Mutational series of a minibinder against a PIN domain-containing protein

The target is a PIN domain-containing protein from Pseudomonadota, and the sequence used here may represent a single domain of it. Its binding site is a largely nonpolar surface formed mainly by helices and loops, with several acidic side chains and accessible backbone groups.

Target sequence: MKLLLDTHIALWAAEGAPQLSATAAALIEHPENTLYVSAASIWEIAIKYRKGNLPVHPRDARSAFRLAGFAELPISSDHIEGVAALPDFPDHADPFDRVMVAQALHEGMPLISADAKIWRYHATLMLRA

Starting binder sequence: DPEGRAAIKALRAEIRSLEKGLKELKKAYKAAKKELKKAKKAAGGDGEALEAVRKARASTDMLFRFFRYALRNKIKRDKYEIKKIKEAM

Here is the predicted structure of the unmutated complex.
């Protein structure tokens, strides 16, 4: 099964962080599942690193994801067009999340997220972590 | 099955290389922590130097966890692949 990880899930998995739920850990660890990290997540990591909010350079994060066997999901124009079709929620405007939601919908690839604001976008393609 | 046996041999060699990488990562991490402890002591009461050490320690710890996960996960998946090949033989 192809699964898209949001930025927090990808980082928590790579850290072995306790914030990663048992449900998310089981999905990520299942060897039949292929895990994807979006270019949007790499962009978000770069911003957090520059702000001093994440002590890991995006090159190192990307290298670790690749070594772990996570596939990269590039952002296409079709993905970006999909952002315009997303419902508007006044309390959710995060551009990285909206790109990843649009990618998940376009690819038919479930997005794993711990953010309840993301779960509202689709009943079955937004996986509760 | 010659192809299956060759694939298993290649995966076992990769696992040995990854396990060696994990040992070297742990060794490098221990050495980096020792140097950061020395740097913290040398900083004394210098706030700017202490902040630099704090940032370097956070980076070192997170890089270690990231690459430890990557190596462990690749080993786990390679072992699963060997199991799949054996079951198909």
């Amino acid at each position: 099964m192809k699964l898209l990880l949001d930025t927090h899930i990808a980082l928590w998995a790579a850290e072995g962080a306790p914030q990663l739920s048992a449900t998310a850990a089981a999905l990520i660890e299942h060897p039949e599942n292929t895990l994807y990290v979006s270019a949007a997540s790499i962009w978000e990591i770069a911003i957090k690193y520059r702000k001093g909010n994440l002590p890991v350079h995006p090159r190192d994060a990307r290298s670790a994801f690749r070594l772990a066997g996570f596939a990269e999901l590039p952002i296409s124009s079709d993905h970006i067009e999909g952002v315009a079709a997303l419902p508007d929620f006044p309390d959710h405007a995060d551009p990285f999340d909206r790109v990843m939601v649009a990618q998940a919908l376009h690819e038919g690839m479930p997005l794993i997220s711990a953010d309840a604001k993301i779960w509202r976008y689709h009943a079955t393609l937004m996986l509760r972590a | 099955d010659p192809e299956g046996r060759a694939a298993i041999k290649a995966l076992r060699a990769e696992i040995r290389s990854l396990e060696k990488g994990l040992k070297e990562l742990k060794k490098a991490y221990k050495a980096a922590k020792k140097e950061l402890k020395k740097a913290k002591k040398a900083a004394g009461g210098d706030g700017e130097a202490l902040e630099a050490v704090r940032k370097a320690r956070a980076s070192t710890d997170m890089l270690f966890r990231f690459f430890r996960y990557a190596l462990r996960n690749k080993i786990k998946r390679d072992k699963y692949e060997i199991k799949k090949i054996k079951e198909a033989m």

The binder has 89 residues and meets the target through its second helix, from Ala58 to Tyr80. All structures and changes in binding are computed from modelled interfaces, and none is measured. Each candidate is made from and compared with the parent, meaning the best design so far, which is initially the starting sequence. Target residues are always labelled as such, and all others belong to the binder.

1. Met62 to His is combined with Ala70 to Tyr. In the parent, Met62 lies against target Glu15, Leu54, Pro55 and Val56, and Ala70 against target Ala64, Leu67 and Ala68. Per the model, the pair probably impairs recognition of the target severely. No reliable bound arrangement emerges. Tyrosine may be too large for the space around Ala70, or histidine too polar to replace methionine, but the two effects cannot be separated.

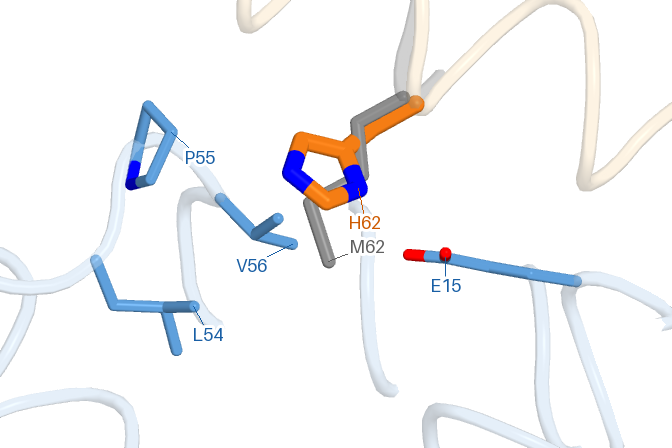
Met62 to His, with the old side chain in gray, the new one in orange, and target Glu15, Leu54, Pro55 and Val56 in blue. These views use one predicted model apiece and draw its polar contacts as dashes; a bond that most other predictions lack is treated as absent in the text.

2. Arg65 to Tyr and Asn73 to Phe replace, respectively, a salt bridge to target Glu15 and a hydrogen bond to the backbone of target Ala68. The variant is predicted to bind about as well as the parent, which is retained. Tyr65 only grazes target Ala14, whereas Phe73 settles against target Ile28, Glu29, Leu35, Ala68 and Phe70, and Lys76 gains a salt bridge to target Glu29. The added packing may offset the lost polar interactions.

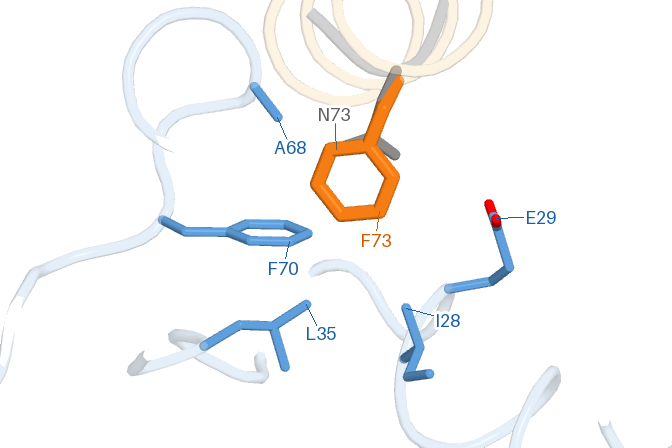
Asn73 to Phe, with target Ile28, Glu29, Leu35, Ala68 and Phe70.

3. Lys74 to Thr and Lys84 to Asn alter two residues that make only glancing contact, with target Leu67 and Glu32 respectively. Carrying both, the binder forms a predicted interaction far weaker than that of the parent. Thr74 hydrogen-bonds to the backbone of target Leu67, Asn84 has no persistent partner, and Ala70 loses contact with target Ala64. These changes do not readily explain so large a loss. Removing positive charge near an acidic target, or placing less helix-favoring residues in the helix, may contribute.

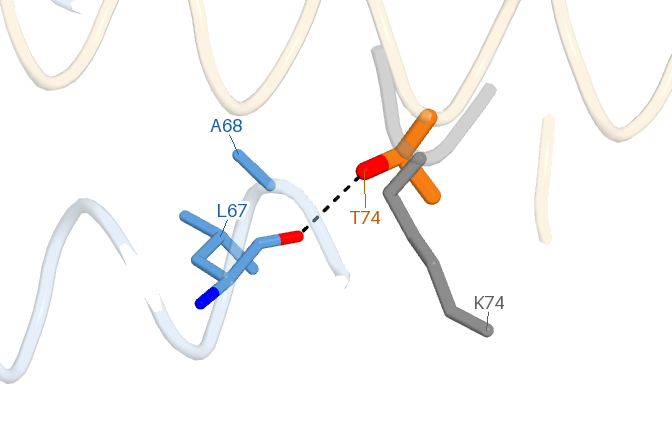
Lys74 to Thr, with target Leu67 and Ala68.

4. Arg77 to Trp changes a residue that hydrogen-bonds to the backbone of target Ile28, Pro31 and Asn33. In this variant, modelled recognition of the target is poorer. Trp77 rests against target Glu29 and Pro31 without making those bonds, and Tyr80 loses both its packing and its hydrogen bond with target Glu32. An indole ring apparently cannot stand in for a guanidinium group, which can donate to several backbone carbonyls at once.

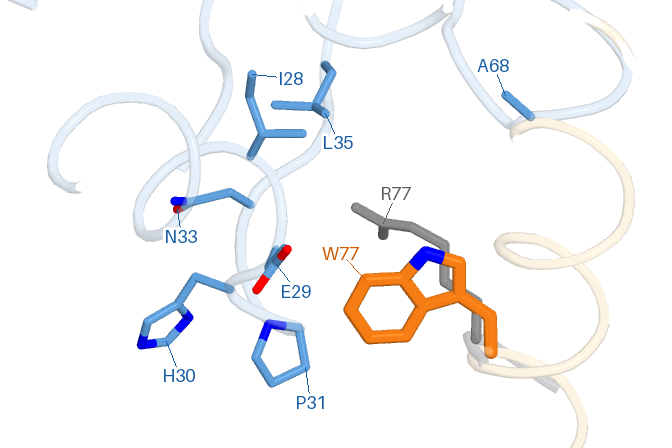
Arg77 to Trp, with target residues including Ile28, Glu29, Pro31 and Asn33.

5. Arg77 to Leu places an aliphatic side chain at the same position, where arginine engages the backbone of target Ile28, Pro31 and Asn33. Per the model, the mutation probably causes a large loss of recognition. The binder can no longer be placed on the target with confidence. The leucine side chain donates no hydrogen bonds, and this result, together with candidate 4, suggests that the backbone bonds anchor this end of the helix.

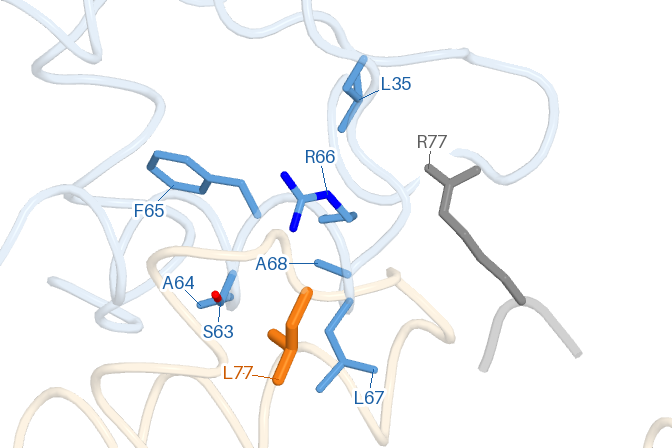
Arg77 to Leu, superimposed on the parent's pose, with target residues including Leu35, Ala64, Leu67 and Ala68.

6. Ala58 to Tyr enlarges a residue that touches target Pro55 at one end of the interface. The variant is expected to bind the target less well. Tyr58 still contacts only target Pro55. Aromatic rings often stack well on proline, but no benefit appears here, and the contacts leave the decline unexplained.

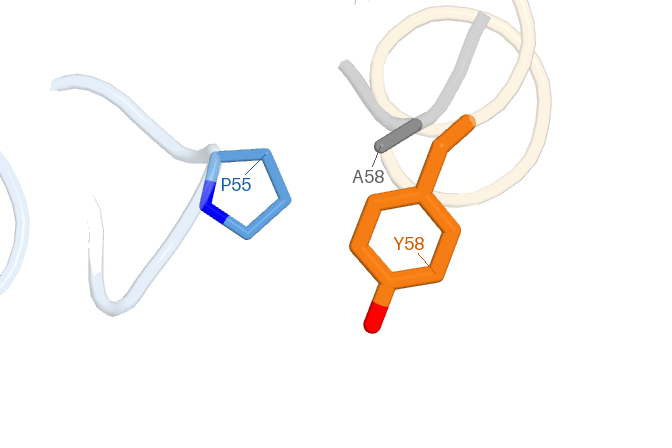
Ala58 to Tyr, with target Pro55.

7. Arg65 to Glu is paired with Tyr80 to Leu. Arg65 forms the salt bridge to target Glu15, while Tyr80 lies over target Pro31 and Glu32 and hydrogen-bonds to the latter. With these mutations, the computed interaction is much weaker than that of the parent. No well-defined complex is obtained. Glu65 plausibly repels target Glu15, and Leu80 lacks both the ring and the hydroxyl of tyrosine, so either change could be responsible.

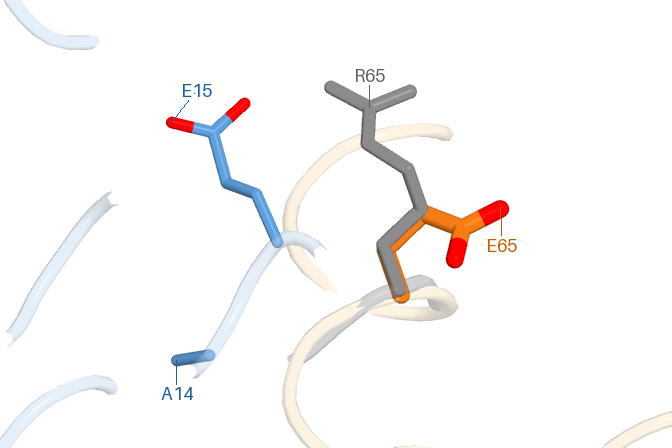
Arg65 to Glu, superimposed on the parent's pose, with target Ala14 and Glu15.

8. Ala58 to Ile puts a branched aliphatic residue where alanine meets target Pro55. Predicted recognition is poorer in this variant. Like tyrosine, isoleucine keeps that contact and finds no new partner. The two results suggest that extra bulk gains little here, while giving up the strong helix preference of alanine may carry a cost.

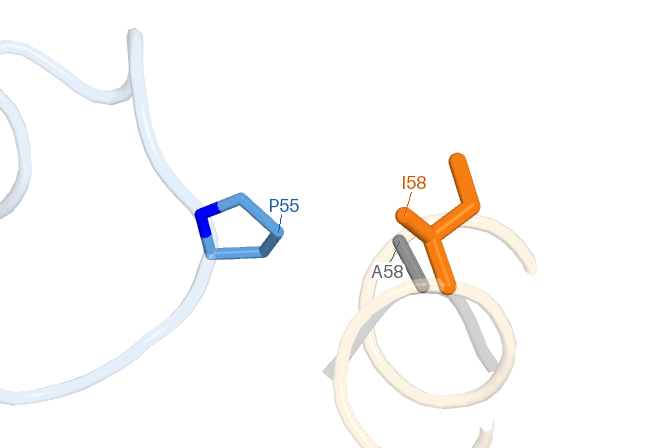
Ala58 to Ile, with target Pro55.

9. Phe66 to Glu replaces a ring that sits among target Leu11, Ala14, Glu15, Val56, Ala61 and Ala64. Per the model, this probably impairs recognition greatly. The position of the binder on the target becomes uncertain. A carboxylate would have to shed water to enter this mostly nonpolar pocket and would lie near target Glu15, which, with the loss of ring packing, is the likely cause.

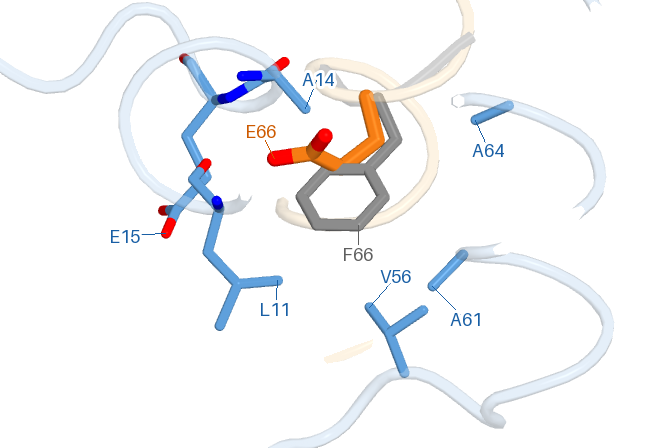
Phe66 to Glu, superimposed on the parent's pose, with target Leu11, Ala14, Glu15, Val56, Ala61 and Ala64.

10. Met62 to Asn accompanies Tyr80 to Trp. Met62 contacts target Glu15, Leu54, Pro55 and Val56, and Tyr80 contacts target Pro31 and Glu32. The variant is predicted to bind far worse. It yields no dependable structure from which to read contacts. Asparagine may be too short and polar to cover the target loop, and tryptophan may not reproduce the tyrosine hydrogen bond, but neither is examined alone.

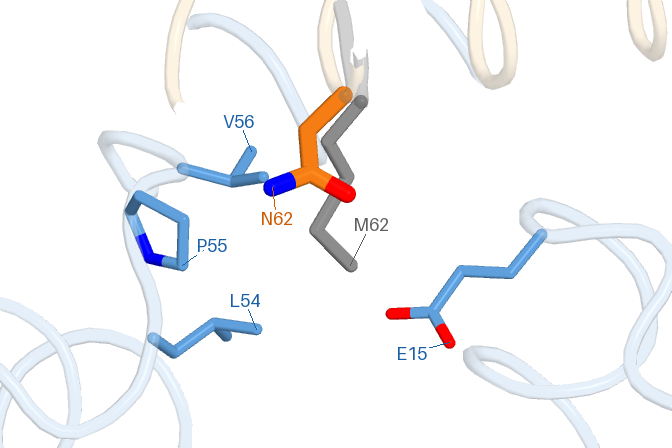
Met62 to Asn, with target Glu15, Leu54, Pro55 and Val56.

11. Tyr69 to Leu changes a residue that lies against target Ala13, Ala14, Ala68 and Phe70. Carrying leucine, the binder forms a modelled interaction far weaker than that of the parent. No trustworthy binding mode is found. Hydrophobicity alone seems insufficient at this position, which may need the reach and flat face of an aromatic ring.

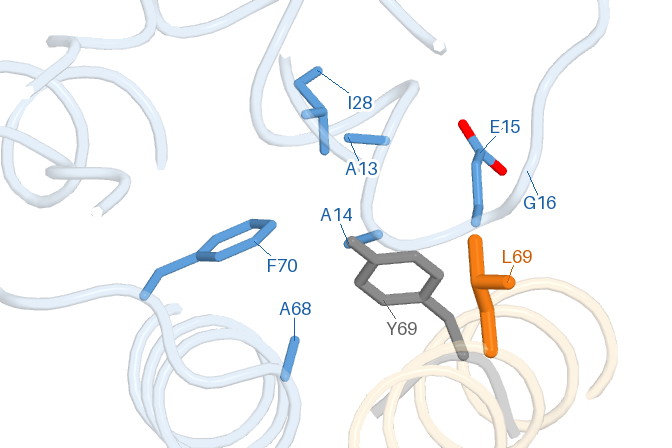
Tyr69 to Leu, with target residues including Ala13, Ala14, Ala68 and Phe70.

12. Lys74 to Ile alters a residue that just brushes target Leu67. In this variant, computed recognition is much poorer. Ile74 makes the same marginal contact, but other residues shift: among the changes, Phe66 loses target Ala61, Phe67 loses target Ala64, and Tyr69 exchanges target Ala68 for target Glu15 and Gly16. Isoleucine and the threonine of candidate 3 are both uncharged and β-branched, so lysine may matter through its charge or its effect on the helix.

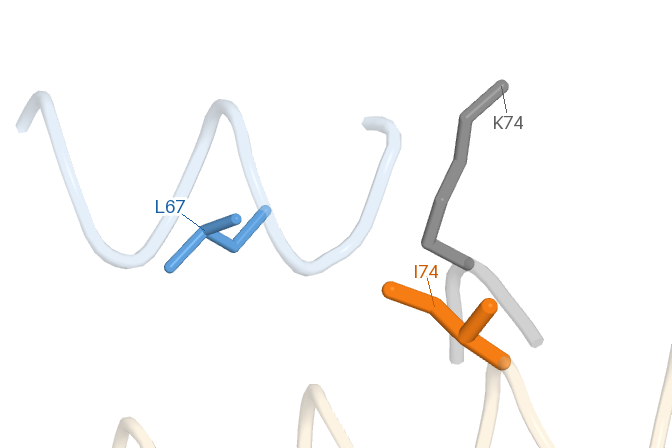
Lys74 to Ile, with target Leu67.

13. Leu71 to Tyr is combined with Lys76 to Arg. Leu71 rests on target Leu67, and Lys76 scarcely reaches target Glu29. Per the model, the pair probably enhances recognition, and this candidate becomes the parent. Tyr71 keeps the contact with target Leu67, while Arg76 now lies against target Glu29. In addition, Arg77 gains a hydrogen bond to the backbone of target His30 and packing with target Pro31, and Lys84 forms a salt bridge to target Glu32. Closer engagement of this acidic stretch may explain the gain, although neither mutation can be credited alone.

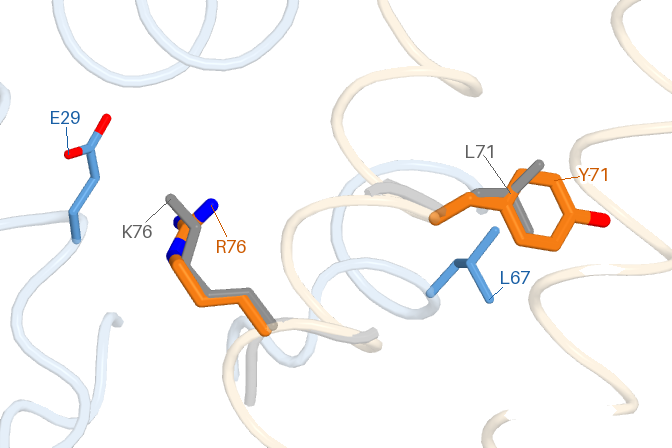
Lys76 to Arg and Leu71 to Tyr, with target Glu29 and Leu67.

14. Tyr69 to Phe removes the hydroxyl from the ring that contacts target Ala13, Ala14, Ala68 and Phe70. The variant is predicted to bind better and becomes the parent, retaining Tyr71 and Arg76. Phe69 touches the same residues and Met62 loses contact with target Leu54, so the contacts do not account for the gain. One inference, consistent with candidate 11, is that this nonpolar patch suits a ring but offers little to a buried hydroxyl.

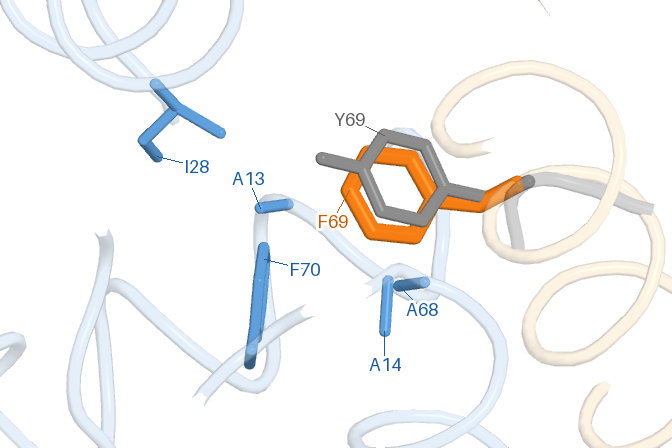
Tyr69 to Phe, with target Ala13, Ala14, Ile28, Ala68 and Phe70.

15. Phe67 to Leu is paired with Ala70 to Arg. In the current parent, Phe67 covers target Ser63, Ala64 and Leu67, and Ala70 sits against target Ala64, Leu67 and Ala68. With both mutations, the predicted interaction is far weaker than that of the parent. The complex cannot be modelled with confidence. As in candidate 1, a large residue at position 70 may hold the helices apart, though loss of the Phe67 ring could also contribute.

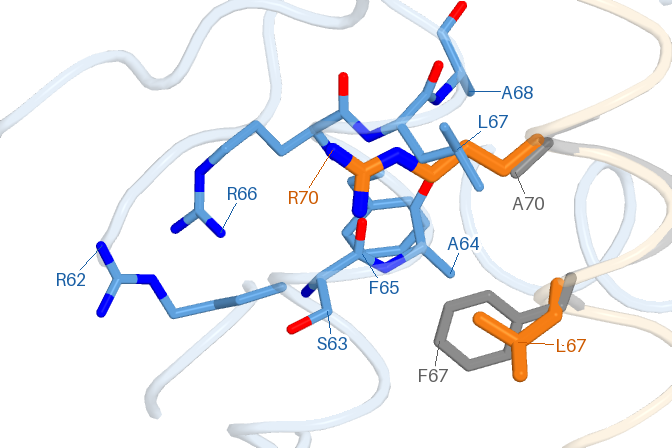
Ala70 to Arg and Phe67 to Leu, superimposed on the parent's pose, with target residues including Ser63, Ala64, Leu67 and Ala68.

16. Phe66 to His alters the ring enclosed by target Leu11, Ala14, Glu15, Val56, Ala61 and Ala64. In this parent, Phe66 also shares a main-chain hydrogen bond with target Ala14. Modelled recognition is poorer in the variant. His66 loses that bond and the contacts with target Leu11 and Ala64, and Leu63 parts from target Val56. The smaller, more polar ring probably fills the pocket less well, in keeping with the nonpolar preference inferred from candidate 9.

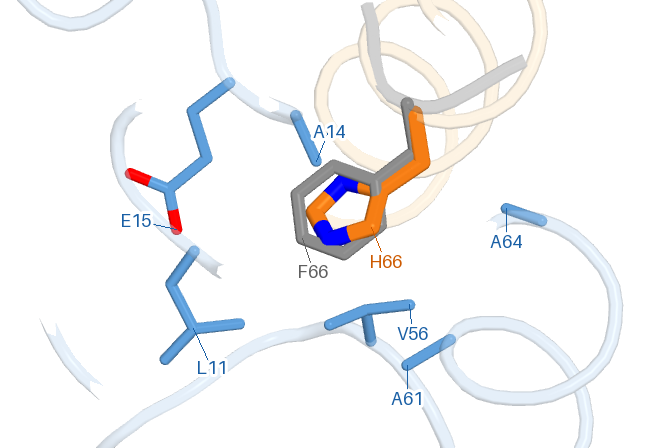
Phe66 to His, with target Leu11, Ala14, Glu15, Val56, Ala61 and Ala64.

17. Met62 to Arg changes a residue that now lies against target Pro55 and Val56. Per the model, the mutation probably impairs recognition. Arg62 keeps both contacts and adds packing and a salt bridge with target Glu15, so the contacts alone do not explain the decline. The cost of partly burying a charge against the nonpolar loop may exceed what the ion pair returns.

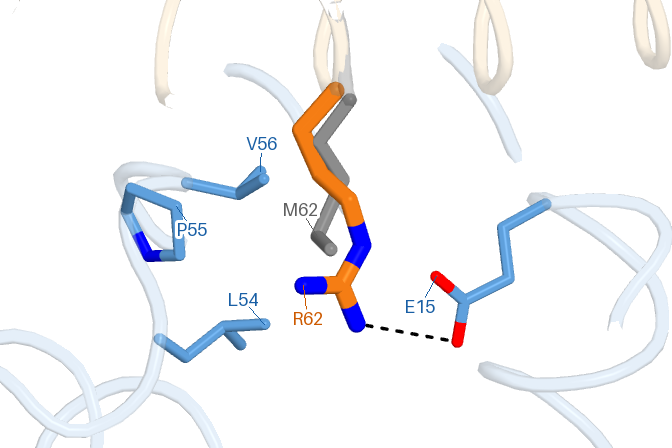
Met62 to Arg, with target Glu15, Leu54, Pro55 and Val56.

18. Arg65 to Val is combined with Phe69 to Leu. Arg65 leans on target Glu15, and Phe69 on target Ala13, Ala14, Ala68 and Phe70. The variant is expected to bind far worse. Val65 still meets target Glu15, but Leu69 retains only target Ala14. Leu63 also loses target Val56, and Arg76 loses a hydrogen bond to the backbone of target Glu29. Candidate 11, with leucine alone at position 69, suggests that losing the ring could suffice, although valine may add to the effect.

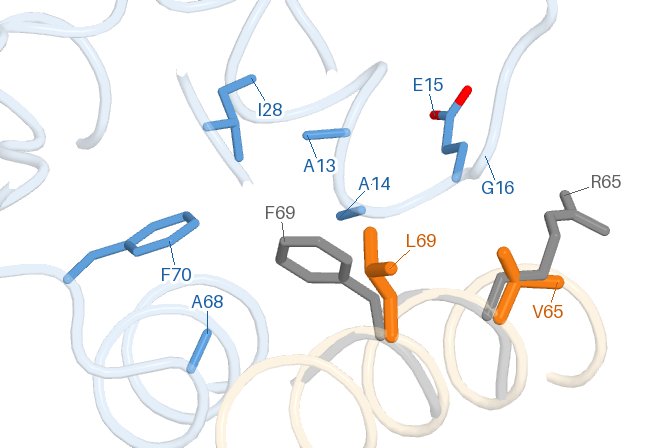
Phe69 to Leu and Arg65 to Val, with target residues including Ala13, Ala14, Glu15, Ala68 and Phe70.

The best design of the series is candidate 14, which carries Tyr69 to Phe, Leu71 to Tyr and Lys76 to Arg. It is predicted to bind far better than the starting design, and its interface is modelled with confidence.

Final binder sequence: DPEGRAAIKALRAEIRSLEKGLKELKKAYKAAKKELKKAKKAAGGDGEALEAVRKARASTDMLFRFFRFAYRNKIRRDKYEIKKIKEAM

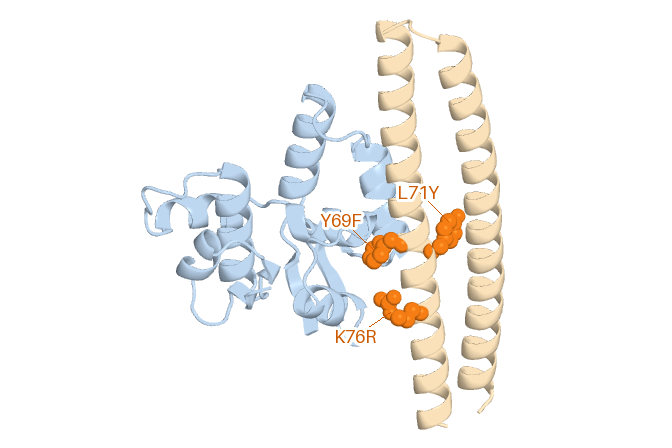
The whole final complex, with the target in pale blue, the binder in pale orange, and the side chains that differ from the start as orange spheres.

For this target, the predictions favor a helix with a nonpolar, aromatic center. Phe66 occupies the pocket around target Leu11, Val56 and Ala64, and Phe69 spans target Ala13, Ala14, Ala68 and Phe70. Beside them, methionine is preferred to arginine at position 62, and alanine to bulkier residues at position 58. A small residue at position 70 and a ring at position 67 also appear suitable, although that evidence comes only from paired mutations.

Toward target residues 28 to 33, the predictions favor hydrogen-bond donors and positive charge, most clearly Arg77, which engages the target backbone. Tyr80 bonds to target Glu32 nearby, Arg76 and Tyr71 are favored as a pair, and Lys74 is best kept despite its slight contact. The predictions disfavor polar or charged residues at position 66, leucine at position 69, nonpolar replacements for Arg77, uncharged β-branched residues at position 74 and, probably, bulk at position 70.